Editing a minibinder against a VOC domain protein

Our target is a VOC domain-containing protein from Hyphomicrobiales, or possibly one domain of it. The site is a short stretch of helix and the loop that follows.

Here is the target: MATPTYTCDHVHLRSRDAVAAGRFYVETFGARETARIGAPVSRVVLDLGGLTLFIEQVGPEMAPAATPPHRGIEHLGLRVPDIEAAVADLTARGIALVAGITQVNPNLRTAFLDGPDGVRIEVLERKAA

And here is our starting binder, 64 residues long: DKKIEKVIREIRRALKKSKLFELISVRRVGDRVEIRFRNRKLGVKYKLKLFYNAAKIFLKRLRQ

Computed backbone of the complex, before any changes:
């Protein structure tokens, strides 16, 4: 018996300010806002390079994100053609890096930052083998 | 060569005037530009080593 076919539909984020979080991904990474739900806004929907993000508005009583490293979904990985250009752009915008450019192996370089609501973000440059 | 030295001078000038960042140093290291600076509000220090094209992107963003 074959396993049913699955595809990745989305990643769900929760934010104390979904509108501001959405704006961060749009302005910083070129995401596109595809929907905004509720009055007042309860959810923002983004297309981030083909990945659908749901950002749900929540109150301050919601538990904060765990501090990395932790078990479970630990970071979001974003691929970029030129990591030096990306890091130059990010740092000049005033965004702090958790880790600067690191050569992980001959074909992979990475850098890390934190986005809104404690989302750990990896920016990576991957060469074909 | 001349283009790397020019971008170094321009980045140094832009960082000296910046209200967001504190200049530490900008120098040539081989064919890269090494930029050391601090975010004044956050206190975070950065050390970037950038080829010319990335250094130009850094400069362009600083001027915005």
């Amino acid at each position: 018996m074959a396993t049913p076919t699955y595809t990745c539909d989305h990643v769900h984020l929760r934010s104390r300010d979904a509108v501001a979080a959405g704006r961060f991904y749009v302005e910083t990474f070129g995401a596109r806002e595809t929907a905004r739900i509720g009055a007042p806004v309860s959810r923002v929907v983004l297309d981030l390079g083909g990945l659908t993000l749901f950002i749900e508005q929540v109150g301050p009583e919601m538990a904060p994100a765990a501090t990395p490293p932790h078990r479970g979904i630990e970071h979001l990985g974003l691929r970029v053609p030129d990591i030096e250009a990306a890091v130059a752009d990010l740092t000049a915008r005033g965004i702090a890096l958790v880790a600067g450019i690191t050569q992980v192996n001959p074909n992979l370089r990475t850098a890390f930052l934190d986005g809104p609501d404690g989302v750990r973000i990896e920016v990576l440059e991957r060469k074909a083998a | 060569d001349k283009k790397i030295e020019k971008v170094i001078r321009e980045i140094r000038r832009a960082l000296k005037k910046s209200k967001l960042f504190e200049l530490i140093s900008v120098r040539r290291v081989g064919d890269r530009v090494e930029i050391r600076f601090r975010n004044r509000k956050l206190g975070v220090k950065y050390k970037l080593k950038l080829f010319y094209n990335a250094a130009k992107i850094f400069l362009k963003r600083l001027r915005q």

The target's helix presents acidic E84 and D89, small A85, A88 and A92, and also V87, T91 and R93. Its loop continues through G94, I95 and A96. The binder meets this surface with three strands and its second helix. We compare each variant with the best design so far, which we call the reference. All structures and outcomes here are a model's predictions, not laboratory measurements.

We begin in the binder's second helix. With I57L and L62F installed, the design is predicted to be an inferior binder. In the reference, I57 rests against the target's A85 and D89, while L62 grazes its A92. The variant cannot be placed reliably on the target, so we have no new contacts to inspect and cannot separate the edits.

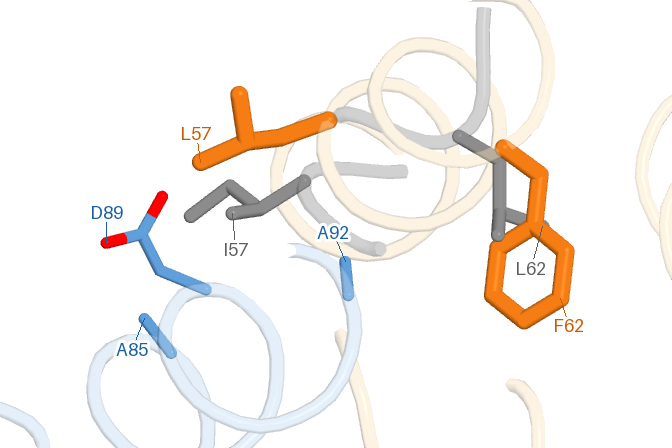
I57L and L62F near target A85, D89 and A92, with old side chains gray, new ones orange and target residues blue. These views use one predicted model apiece and draw its polar contacts as dashes; some don't hold up in repeat predictions, and the text doesn't count them.

Under L62M, predicted binding is essentially unaffected. Methionine, longer and more flexible than leucine, settles against the target's A92 where leucine only brushes it. That fuller contact brings no clear benefit, and we keep leucine.

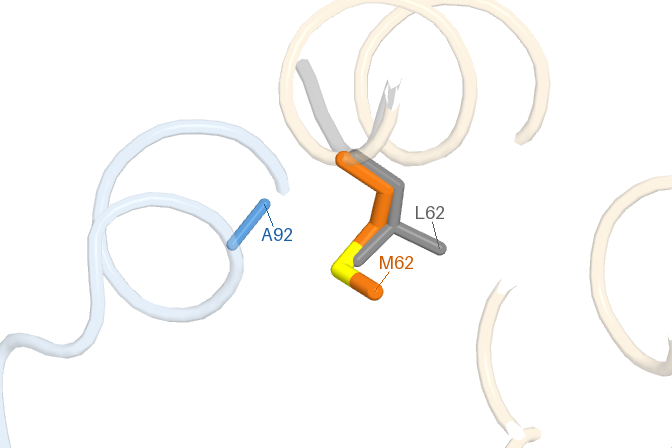
L62M beside target A92.

Next comes F37T, on the second strand, and modelled binding is impaired. The phenylalanine only just reaches the target's T91, yet with threonine the binder has no dependable placement. So faint a contact hardly explains this; perhaps the ring also supports the binder's own fold.

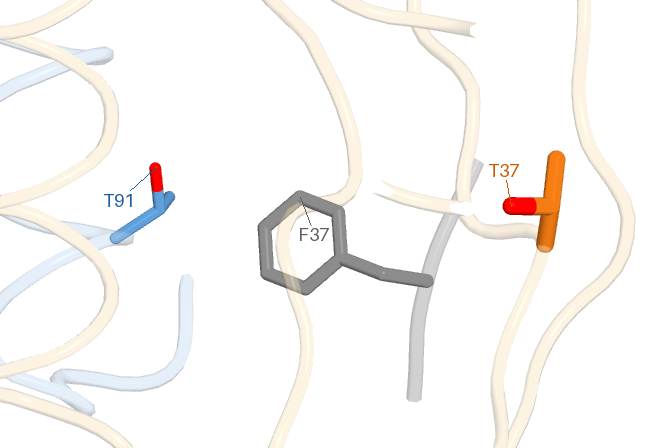
F37T overlaid on the earlier design's pose, with target T91.

The L48N variant is predicted to bind far more tightly than the reference. On the third strand, leucine simply leans on the target's T91, whereas asparagine forms a hydrogen bond with it. Elsewhere, the binder's F37 now sits against that threonine, and its Y46 gains a hydrogen bond to the backbone of target G94. An amide plausibly suits the threonine's hydroxyl better than a hydrocarbon does, letting the strands settle closer. This becomes our reference.

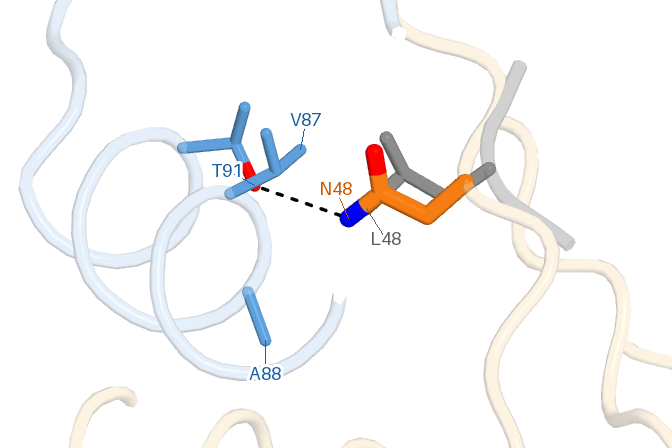
L48N with target V87, A88 and T91.

With F21W, computed binding comes out much weaker. F21, on the first strand, lies against the target's A92 and G94, where helix turns into loop. With tryptophan, the model finds no convincing arrangement, suggesting that the larger ring is a poor match for this corner.

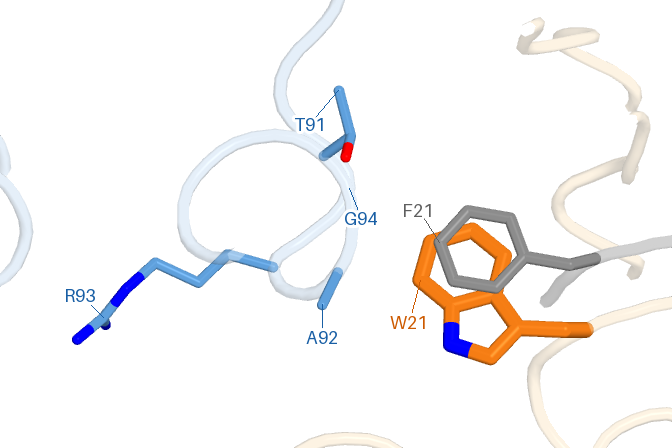
F21W with target T91, A92, R93 and G94.

F21Y is expected to lower affinity sharply. Tyrosine adds only a hydroxyl to the ring that meets the target's A92 and G94, yet the binder's position becomes uncertain. The spot may tolerate neither extra bulk nor extra polarity.

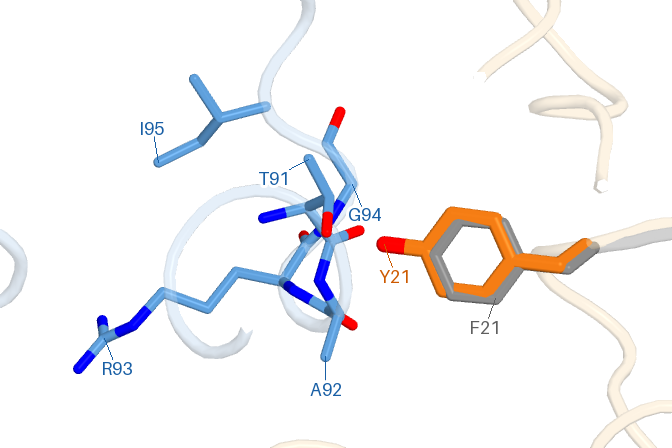
F21Y overlaid on the earlier design's pose, with target T91 through I95.

With F58I in place, the model predicts a far poorer binder. From the second helix, F58 covers the target's A88 and A92, and the isoleucine variant yields no trustworthy complex. Alanines a helical turn apart make a low, nonpolar patch, which a flat ring probably covers better than a shorter, branched chain.

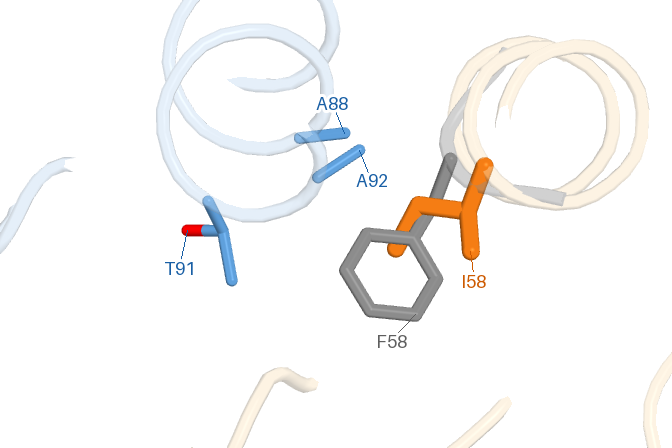
F58I with target A88, T91 and A92.

Under F21W and F51N together, predicted binding is far worse. W21 keeps the phenylalanine's contacts with the target's A92 and G94. In the binder's loop, N51 retains a backbone hydrogen bond to target E84 and trades ring packing for hydrogen bonds to target D82 and E84. Meanwhile, the binder's N39 loses its bond to the backbone of target G94. Since F21W alone is very costly, we cannot blame F51N; we only see that its new bonds do not rescue the pair.

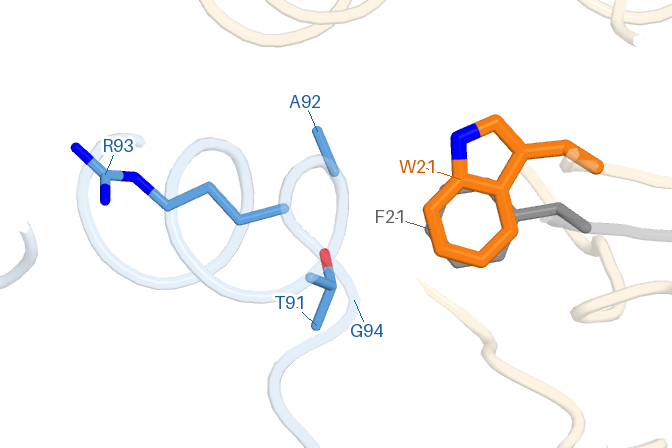
The F21W edit of this pair, with target T91, A92, R93 and G94.

For I57D, modelled binding is severely impaired. In the current reference, isoleucine contacts the target's A85; with aspartate, no reliable placement emerges. A likely reason is that we remove a nonpolar contact while bringing negative charge near the target's acidic D89.

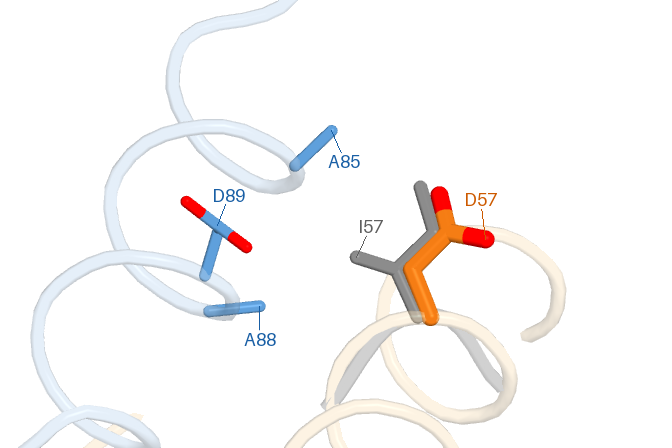
I57D overlaid on the earlier design's pose, with target A85, A88 and D89.

The R32Q variant is predicted to hold the target much less tightly. R32, on the second strand, forms a salt bridge with target E84, although it also lies near the positive target R109. Neutral glutamine would remove both the attraction and the repulsion. The model is left unsure where the binder sits, suggesting that the salt bridge matters more.

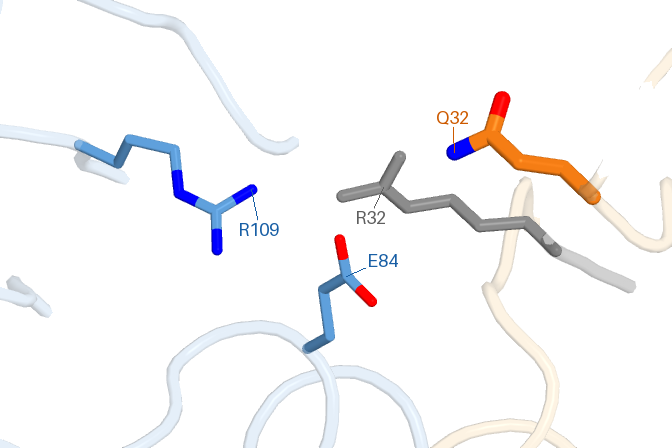
R32Q with target E84 and R109.

With F51S, computed binding comes out stronger than for the reference. Serine gives up the ring's contact with the target's E84 but keeps the backbone hydrogen bond to it. The backbone seems to do the useful work here, and a small polar side chain may be more comfortable beside a carboxylate. We carry F51S forward along with L48N.

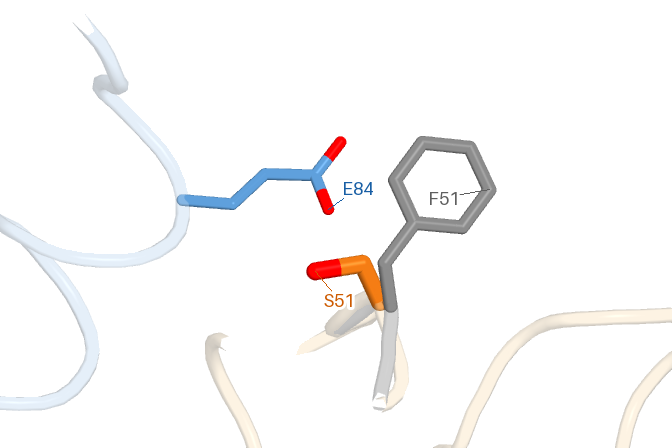
F51S beside target E84.

K49N and I57V together are expected to raise affinity. Position 49, on the third strand, only skims the target's E84 as either lysine or asparagine. Valine, like isoleucine in this reference, rests on the target's A85 and D89, keeping a branched nonpolar surface in a smaller form. The contacts do not explain the gain, and neither edit can claim it alone. Both join the reference.

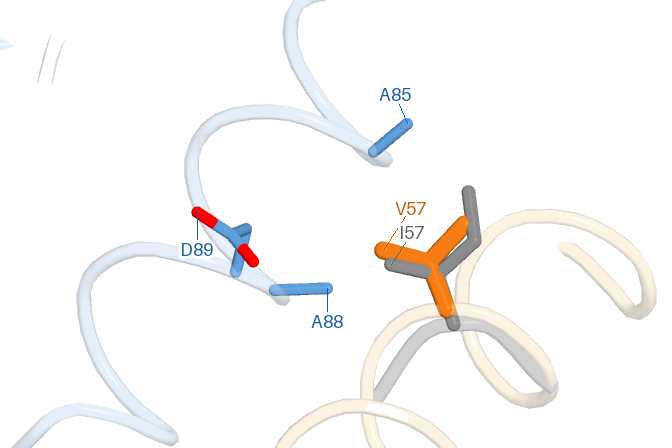
I57V with target A85, A88 and D89.

With F58W installed, we get a far inferior binder in the prediction. The phenylalanine's fit over the target's A88 and A92 gives way to a complex too uncertain to read. Since isoleucine also fares badly here, the position appears to need phenylalanine's particular size and shape.

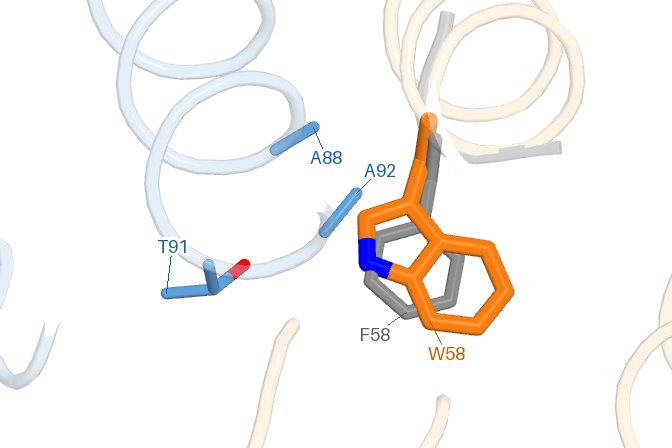
F58W with target A88, T91 and A92.

Under F21E, modelled binding is much worse. We lose the ring that lies on the target's A92 and G94, and no credible placement remains. Burying a charge against a methyl group and backbone is probably costly. Taken with tryptophan and tyrosine, this points to a snug, nonpolar fit.

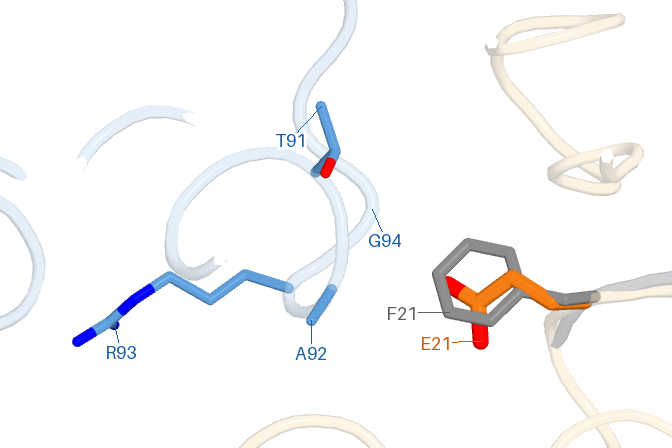
F21E overlaid on the earlier design's pose, with target T91 through G94.

For the variant combining V44R and L62Y, predicted binding is greatly impaired. In the reference, V44 on the third strand meets the target's A96, and L62 now lies against target A92. The variant's contacts cannot be read with confidence. Both edits put larger, more polar groups opposite alanines, so either or both could be responsible.

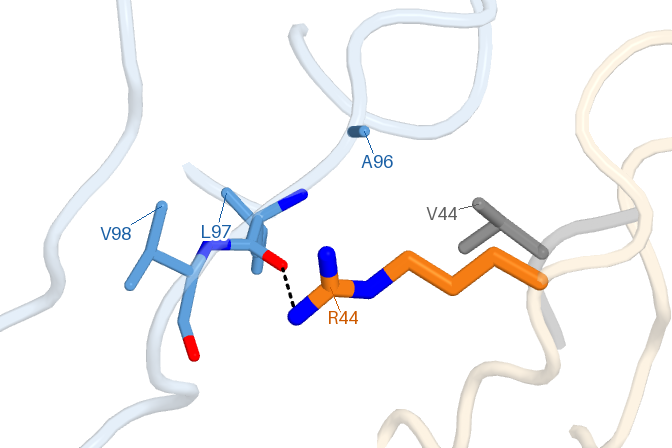
V44R with target A96, L97 and V98.

The complex carrying F37T and L50I is predicted to be far looser than the reference. T37 makes no consistent contact where phenylalanine rests on target T91. On the third strand, I50 scarcely reaches target E84 and A88, which leucine sits against. The binder's V44, Y46 and L62 also lose their packing against the target's A96, I95 and A92, respectively, suggesting a wider shift. F37T alone hurts the starting design, so the share due to L50I is unclear.

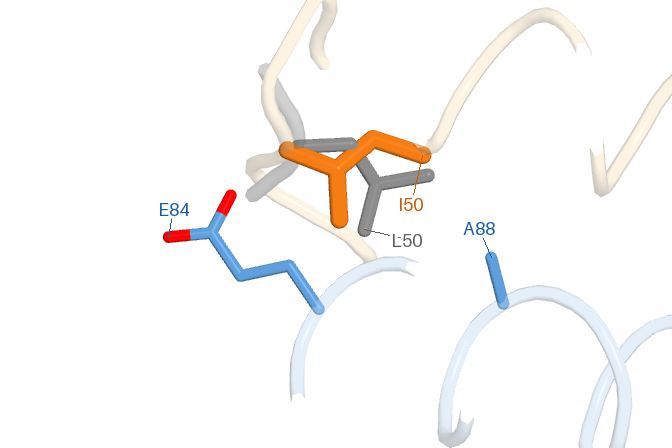
L50I with target E84 and A88.

Our best design, then, carries L48N, K49N, F51S and I57V. Its interface is confidently modelled, and it is predicted to bind far better than the start.

Its sequence is: DKKIEKVIREIRRALKKSKLFELISVRRVGDRVEIRFRNRKLGVKYKNNLSYNAAKVFLKRLRQ

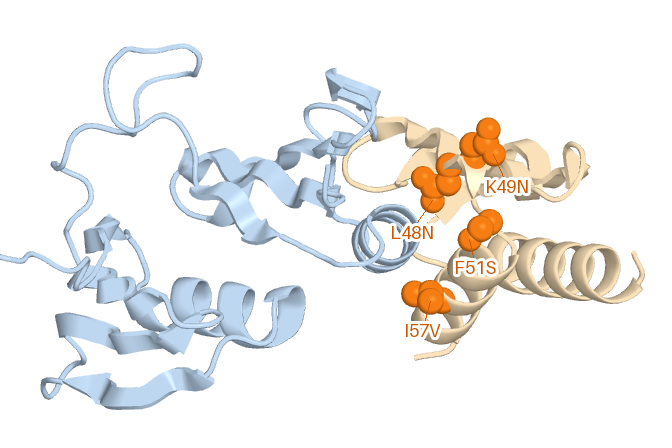
The whole final complex, with the target pale blue, the binder pale orange and side chains that differ from the start as orange spheres.

So what does this target want? The predictions favor phenylalanine at binder positions 21 and 58, covering the small residues of the target's helix and turn. At target T91, they favor a hydrogen-bonding asparagine at binder position 48, with F37 alongside. The binder's N39 and Y46, neither of them varied, hydrogen bond to the backbone of the target's loop.

Around the target's acids, the predictions favor keeping binder R32 paired with target E84, while binder R61, also unedited, pairs with target D89. Serine suits binder position 51, where the backbone makes the bond, and a compact, branched nonpolar residue suits 57. The best design also keeps V44, L50 and L62 against the target's alanines, though the evidence for the first two comes from paired edits, and methionine does about as well at 62.

What the predictions disfavor is resizing or replacing the binder's phenylalanines at 21, 37 and 58, neutralizing its arginine at 32, or placing an acid at 21 or 57.